Side-chain substitutions in a minibinder against a Promicromonospora SCP domain protein

The site on this SCP domain-containing protein from Promicromonospora poses a mixed chemical problem. An exposed strand edge offers backbone hydrogen bonds, while the neighboring helices and loops mingle nonpolar surface with polar and charged groups. A partner must pair with the strand and accommodate both kinds of surroundings. All structures and outcomes here are model predictions, and experiments might show different effects on binding.

Target sequence: MHHVPARLAGLLVAAATLLAGCTGSAAPRDADPAAAPRATWTPSATIDLTDTGRYAAALEDGVNATRAQLDVAPLQHDDCLAAVARDRAAALVGEPELVHAPLPPVQRRCPGGTVAAENLSRTARPPQDVVQAWLDSPTHRDNLVSAGLLRGAIGCVRDGGADDAPVLVCSHVFTG

Starting 63-residue binder: MKYEIKGLEIELLSFIVQDENGELVLKYNVEATDLKTGKKVPFVLPASEEDKIPEKYREVLRQ

A model of the two together, with the target as the first chain:
């Protein structure tokens, strides 16, 4: 389970592990897309990729619109987490692959929760495509729709691309 | 996602990127931790253990 706190891994395993029969699969499998929650979101205006702050804010809005459609309380924006998210995204610029940095430093820098998680993206596509891609990915979706995650923020930085169509690396950091 | 194979904890860590055509794709990194030492180690999925991993993740773990 990506980007979930160690406590959530236990919860997923407990349900899947299977005291209910001991005949379950040895490891969780990706769900069939037919089982995915149904939600869609589009921003009210086209988002300029050169304005990374507005792009990050649009992603936060899209995540919370998705949570509302799925009857999950909105994440509360947290300025400490926003700074952490920008730093984590900046650390990924120029890296050949995205890598999740350890989560305990997030909790130490921005205290108040017992769990932390992260979703990552790198693309020049509009923010609705990122929200949908996260929702369609089971491990990213788990973070997006978890009622146990209470605060979050997104930070985005440019990572190449054309000047009028930059590629953005974004980190969505959650705590609960 | 986490799996235990031959004394290692294997974690698949996901992220979204775009491919050469601009289409969004889901990708994974692999981290392996030796459960006795707690240290990260390199990992290649042995053929004898492939049944423990869903087919869609086997390529990632073969590197």
């Amino acid at each position: 389970m990506h980007h979930v706190p160690a406590r959530l891994a236990g919860l997923l395993v407990a349900a899947a592990t299977l005291l209910a029969g001991c005949t379950g699969s040895a490891a969780p499998r990706d769900a069939d897309p037919a089982a995915a929650p149904r939600a869609t979101w589009t921003p009210s205006a086209t988002i300029d990729l050169t304005d990374t702050g507005r792009y990050a804010a649009a992603l936060e809005d899209g995540v919370n619109a998705t949570r509302a459609q799925l009857d999950v309380a909105p994440l509360q924006h947290d300025d400490c987490l926003a700074a952490v998210a920008r730093d984590r995204a900046a650390a990924l610029v120029g890296e050949p692959e995205l890598v999740h940095a350890p989560l305990p430093p997030v909790q130490r820098r921005c205290p108040g929760g017992t769990v932390a998680a992260e979703n990552l993206s790198r693309t020049a596509r509009p923010p609705q495509d990122v929200v949908q891609a996260w929702l369609d990915s089971p491990t990213h979706r788990d973070n997006l729709v978890s009622a146990g995650l209470l605060r979050g923020a997104i930070g985005c930085v440019r990572d190449g691309g054309a000047d009028d169509a930059p590629v953005l690396v974004c980190s969505h950091v959650f705590t609960g | 996602m986490k799996y235990e194979i031959k004394g290692l904890e294997i974690e698949l860590l996901s992220f979204i990127v775009q491919d050469e055509n601009g289409e969004l794709v889901l990708k994974y990194n692999v981290e392996a931790t030796d459960l006795k030492t707690g240290k990260k180690v390199p990992f290649v999925l042995p053929a004898s253990e492939e049944d423990k991993i869903p087919e869609k993740y086997r390529e990632v773990l073969r590197q």

The binder's second strand pairs with target L120 and R122 through I16 and Q18, and its third strand runs alongside. Each step makes substitutions in the binder and is compared with the baseline, the best design up to that point.

Step 1, F15H+P54L, is computed to be strongly unfavorable. Binder F15 rests against target L98, whereas helical P54 has no stable contact. The variant has no reliable binding pose, so the cause is uncertain, although a polar imidazole may suit the leucine surface poorly.

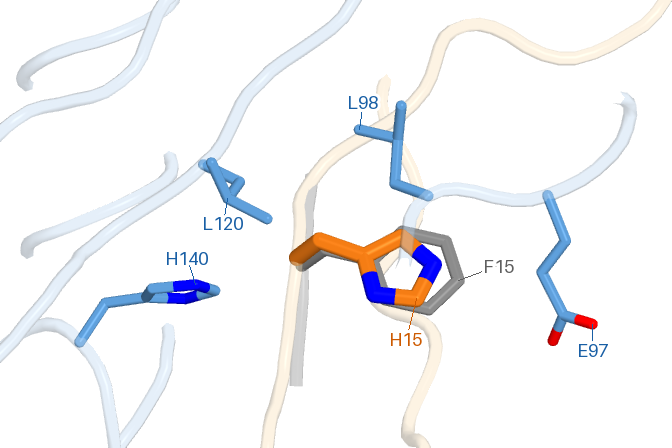
F15H near target E97, L98, L120 and H140, with the old side chain gray, the new one orange and target residues blue. Each close-up shows one of several predicted models, with close polar atoms joined by dashes; some don't hold up in repeat predictions, and the text doesn't count them.

In step 2, L24M+Y57R, the predicted effect is neutral, and the baseline stays. Methionine keeps leucine's contacts with target T123, R125 and A133 and exchanges D129 for V130, suggesting that a flexible aliphatic chain also fits. Binder position 57 remains off the interface. The pose shifts: binder L13, F15 and K27 engage target H100, L120 and E97, respectively, while binder N29 releases E97.

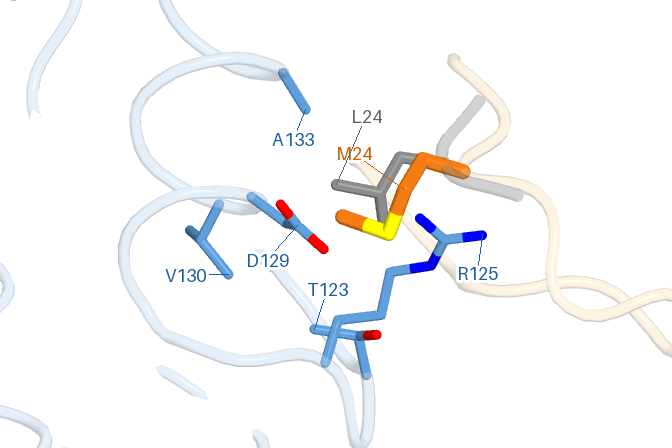
L24M among target T123, R125, D129, V130 and A133.

Step 3, L12F+Q18R+Y28T, has a large negative predicted effect, leaving no dependable pose. Of these binder residues, only Q18 has steady contacts: besides strand pairing, it hydrogen-bonds to target T123 and the A124 backbone. Arginine may be too long to reproduce this arrangement, though its effect is not isolated.

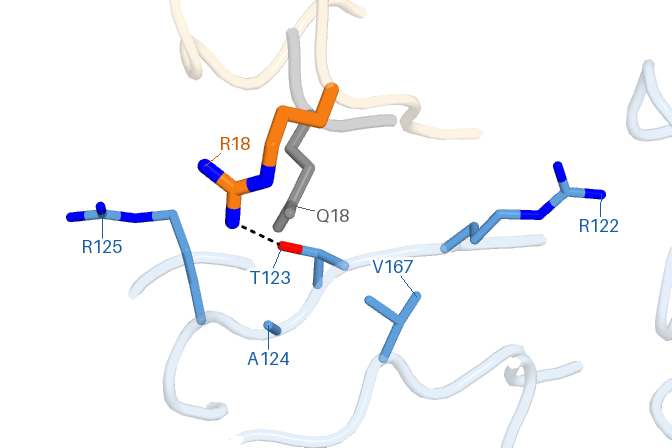
Q18R beside target R122, T123, A124 and R125.

K2R+K56R, in step 4, is computed to be unfavorable. Both substitutions preserve charge at the periphery. Binder position 2 loses a faint contact with target M1, and position 56, which grazed target D30, now also grazes A31 and P138. The pose moves and binder S14 loses a hydrogen bond to target H140, which may account for the decline.

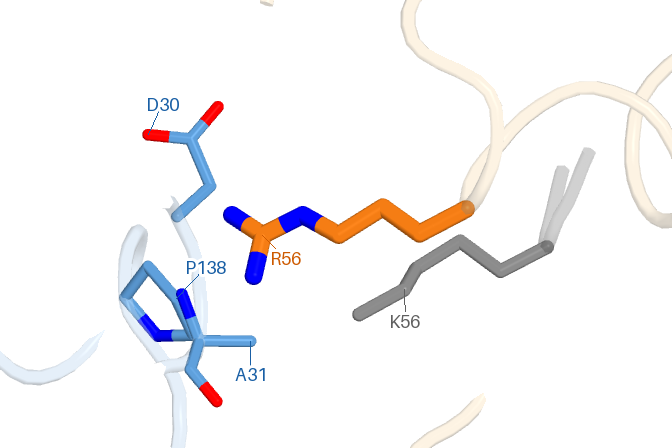
K56R near target D30, A31 and P138.

For step 5, L13K+P42R, the predicted effect is strongly positive, and both substitutions enter the baseline. Where leucine only brushed target H100, lysine lies against it, plausibly using its methylene chain while keeping its charge solvated. Binder position 42 has no stable contact before or after. Binder F15 gains target L120, Q18 gains R125, and K27 forms a salt bridge with E97 as N29 releases it. Similar changes accompany the neutral step 2, so contacts explain the gain only partly.

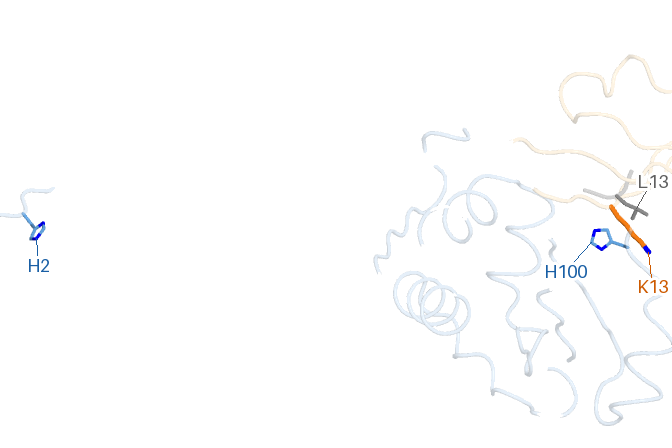
L13K with target H2 and H100.

Step 6, F15Q+I16L+L26Y, is computed to be highly unfavorable and yields no credible pose. In the baseline, binder F15 covers target L98 and L120, I16 sits against S121, A133 and H140, and L26 touches S137. Losing isoleucine's strand-favoring branched shape could contribute, as could polarity at position 15 or bulk at 26.

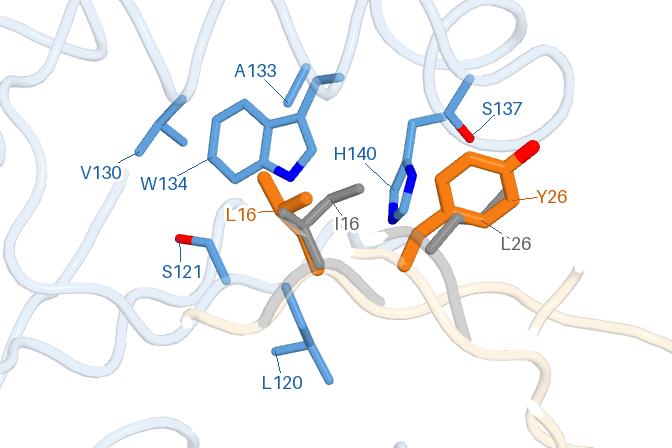
I16L and L26Y laid onto the earlier pose, near target L120, S121, A133, S137 and H140.

The predicted effect of step 7, S14D+F15L+L26A, is strongly negative. Aspartate keeps serine's backbone bonds, but trades the hydroxyl's hydrogen bonds with target T139 and H140 for simple contact and a bond to S137. Binder L15 retains target L98 but misses L120, and A26 no longer reaches S137. Binder N29 gains contact with target H100, evidently without compensating.

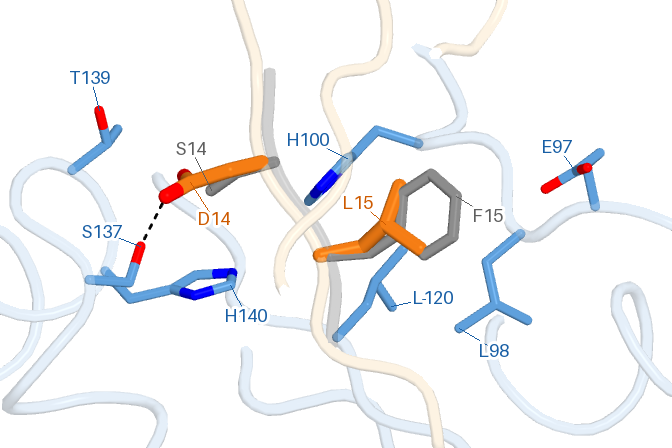
S14D and F15L with target L98, H100, L120, S137, T139 and H140.

In step 8, L24F+K27T is computed to be very unfavorable, and no pose can be assigned with confidence. A rigid ring may fit poorly where binder L24 nestles among target T123, R125, D129 and A133. Threonine also cannot replace binder K27's salt bridge to target E97.

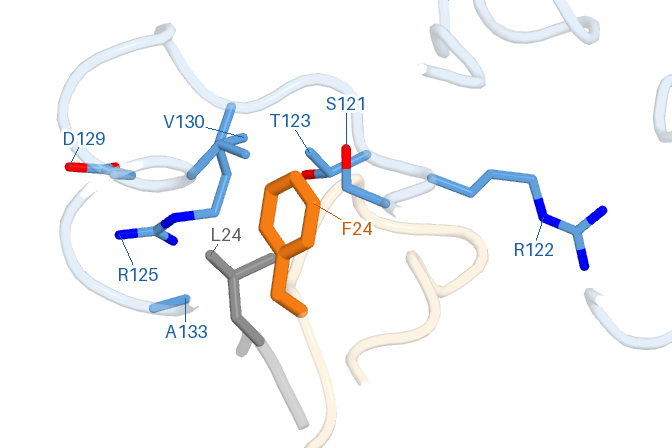
L24F laid onto the earlier pose, among target T123, R125, D129 and A133.

Step 9, L26I+K27M+Y28H, has a negative predicted effect. Isoleucine adds target D136 to the S137 contact, but uncharged methionine abandons E97, and histidine loses tyrosine's faint touch on T139. In the shifted pose, binder S14 and N29 lose hydrogen bonds to target H140 and H100, and F15 moves from L120 toward E97. These losses appear to outweigh the new packing, including binder I16 against target W134.

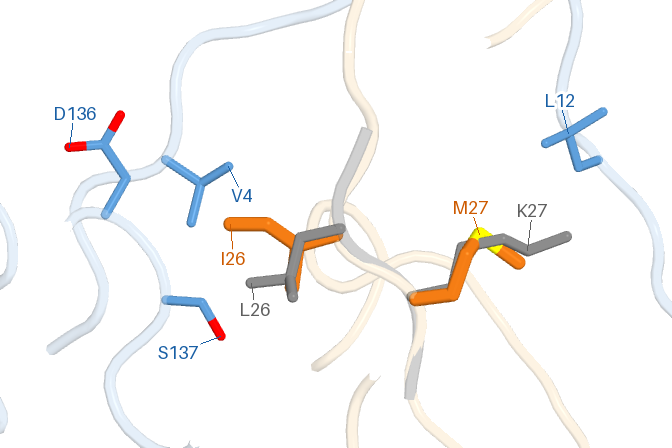
L26I and K27M with the old binder laid onto the new pose, showing target D136 and S137.

Step 10 introduces Q18K+G22V+N29D and is computed to be strongly unfavorable, with no trustworthy pose. Binder Q18 loses its amide, and G22, whose backbone bonds to target R125, loses its flexibility. Binder N29 bonds to the target backbone at L98 and H100, and aspartate lacks its side-chain donor. Any of these could matter.

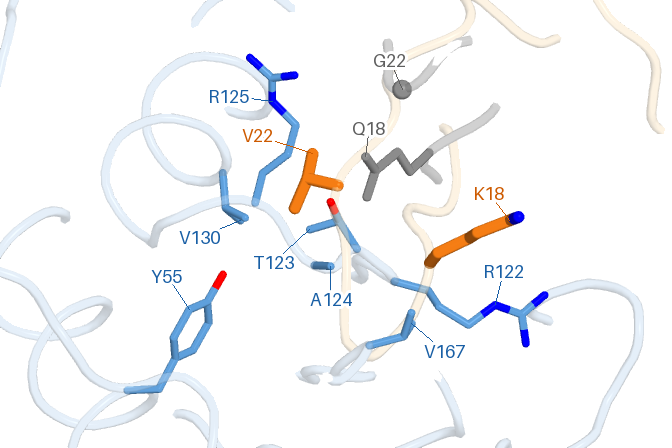
Q18K and G22V laid onto the earlier pose, near target R122, T123, A124 and R125.

With K13H+F15M+N29Y in step 11, the predicted effect is again large and negative. Histidine keeps target H100, bonds to its backbone and adds V99, but methionine loses L120. Tyrosine lies against target E97 and V99 without asparagine's backbone hydrogen bonds. The pose shifts, and binder I16 gains target W134 while S14 loses a bond to H140. Added packing seems a poor substitute for these polar contacts.

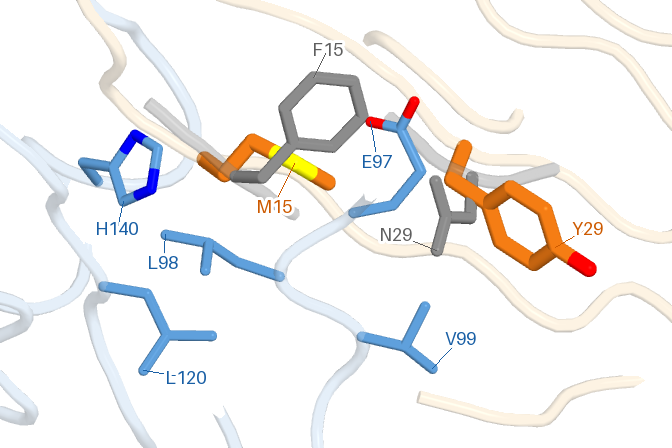
F15M and N29Y with the old binder laid onto the new pose, near target E97, L98, V99 and L120.

Step 12, V17W+Q18T+N29L, is computed to be highly unfavorable and gives no reliable pose. Tryptophan may crowd target L98, which binder V17 touches. The other substitutions remove the amides that bond near target T123 and H100, so individual contributions cannot be separated.

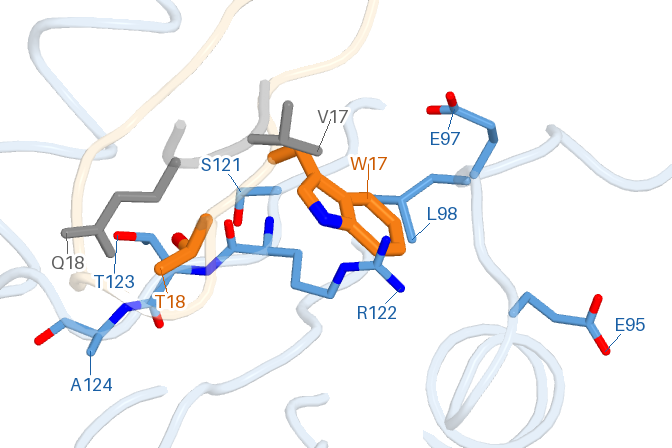
Q18T and V17W laid onto the earlier pose, near target L98, R122, T123 and A124.

The predicted effect of F15A+L26D+P54L in step 13 is positive, and all three are carried forward. Alanine still contacts target L98 and L120, and its backbone now bonds to H140, perhaps because a small side chain allows a closer approach. Aspartate turns leucine's contact with target S137 into a hydrogen bond, a natural match for a hydroxyl. Binder position 54 stays off the interface, while I16 gains target W134 and Q18 leaves R125. No substitution can be credited alone.

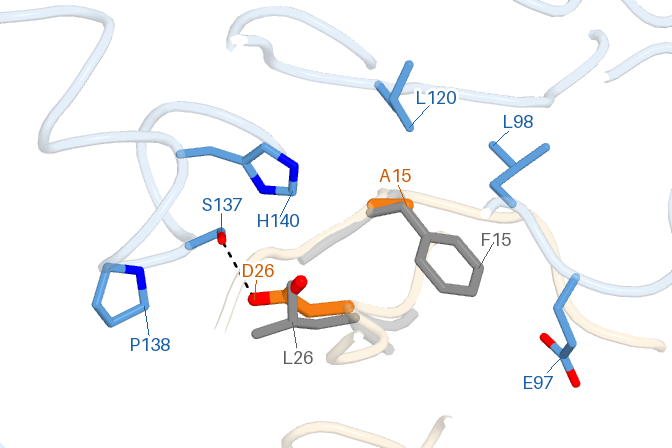
F15A and L26D with target L98, L120, S137 and H140.

Step 14, L12R+L24W, is computed to be strongly unfavorable. Arginine bonds to target T139, which leucine only grazed, but tryptophan loses R125. Despite some new packing by binder S14 and Q18, binder M1 leaves target T139, I16 leaves A133, and Q18 loses its bond to A124. The bulky indole may pry the surfaces apart.

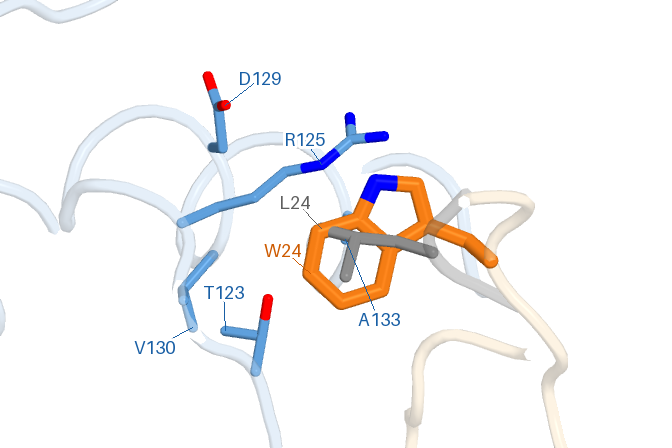
L24W among target T123, R125, D129, V130 and A133.

In step 15, K13S+Y28N has a large negative predicted effect. Serine still touches target H100, and asparagine loses only a marginal contact with T139. The contacts do not explain so large a decline; both new side chains are smaller and might support the binder's sheet less well.

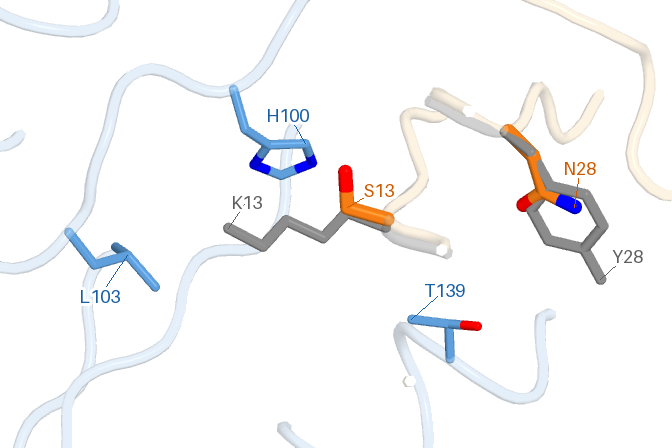
K13S and Y28N near target H100, L103 and T139.

Step 16, Y28I+V44K, is computed to be very unfavorable. Lysine keeps valine's contact with target E97 and adds a salt bridge, while isoleucine loses the faint T139 contact. Binder D26 adds packing on target S137, but N29 detaches from L98, V99 and H100. The extra charge pair may come at the expense of that loop attachment.

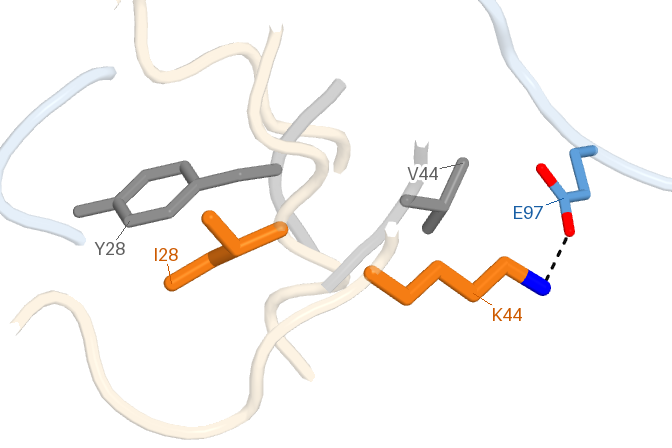
V44K and Y28I with the old binder laid onto the new pose, showing target E97.

The best design is that of step 13, carrying L13K+F15A+L26D+P42R+P54L. Its predicted binding is much better than the starting design's, and its modelled interface is confident.

Final sequence: MKYEIKGLEIELKSAIVQDENGELVDKYNVEATDLKTGKKVRFVLPASEEDKILEKYREVLRQ

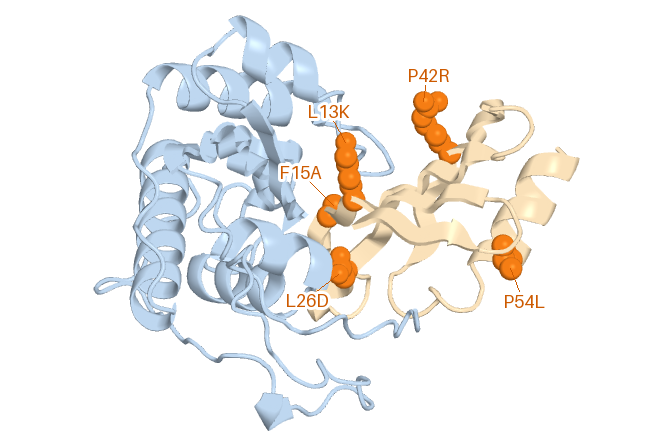
The final complex, with the target pale blue, the binder pale orange and side chains that differ from the start as orange spheres.

The predictions favor a binder strand paired with target L120 and R122, with branched I16 against A133 and W134 and V17 against L98. Neutral hydrogen-bonding side chains surround it: binder S14 for target T139 and H140, Q18 for T123 and A124, and N29 for the L98 and H100 backbone. The favored combination also has small A15, lysine at 13 against target H100, aspartate at 26 for S137, and an aliphatic residue at 24. Binder G22 and E23 engage target R125, and K27 pairs with E97.

The predictions disfavor variants with aromatic bulk at binder position 24 and those replacing S14, Q18, K27, N29 or even the marginally contacting Y28. Because substitutions are always combined, these preferences remain inferences, but added packing or a new salt bridge generally fails to offset disrupted hydrogen bonds.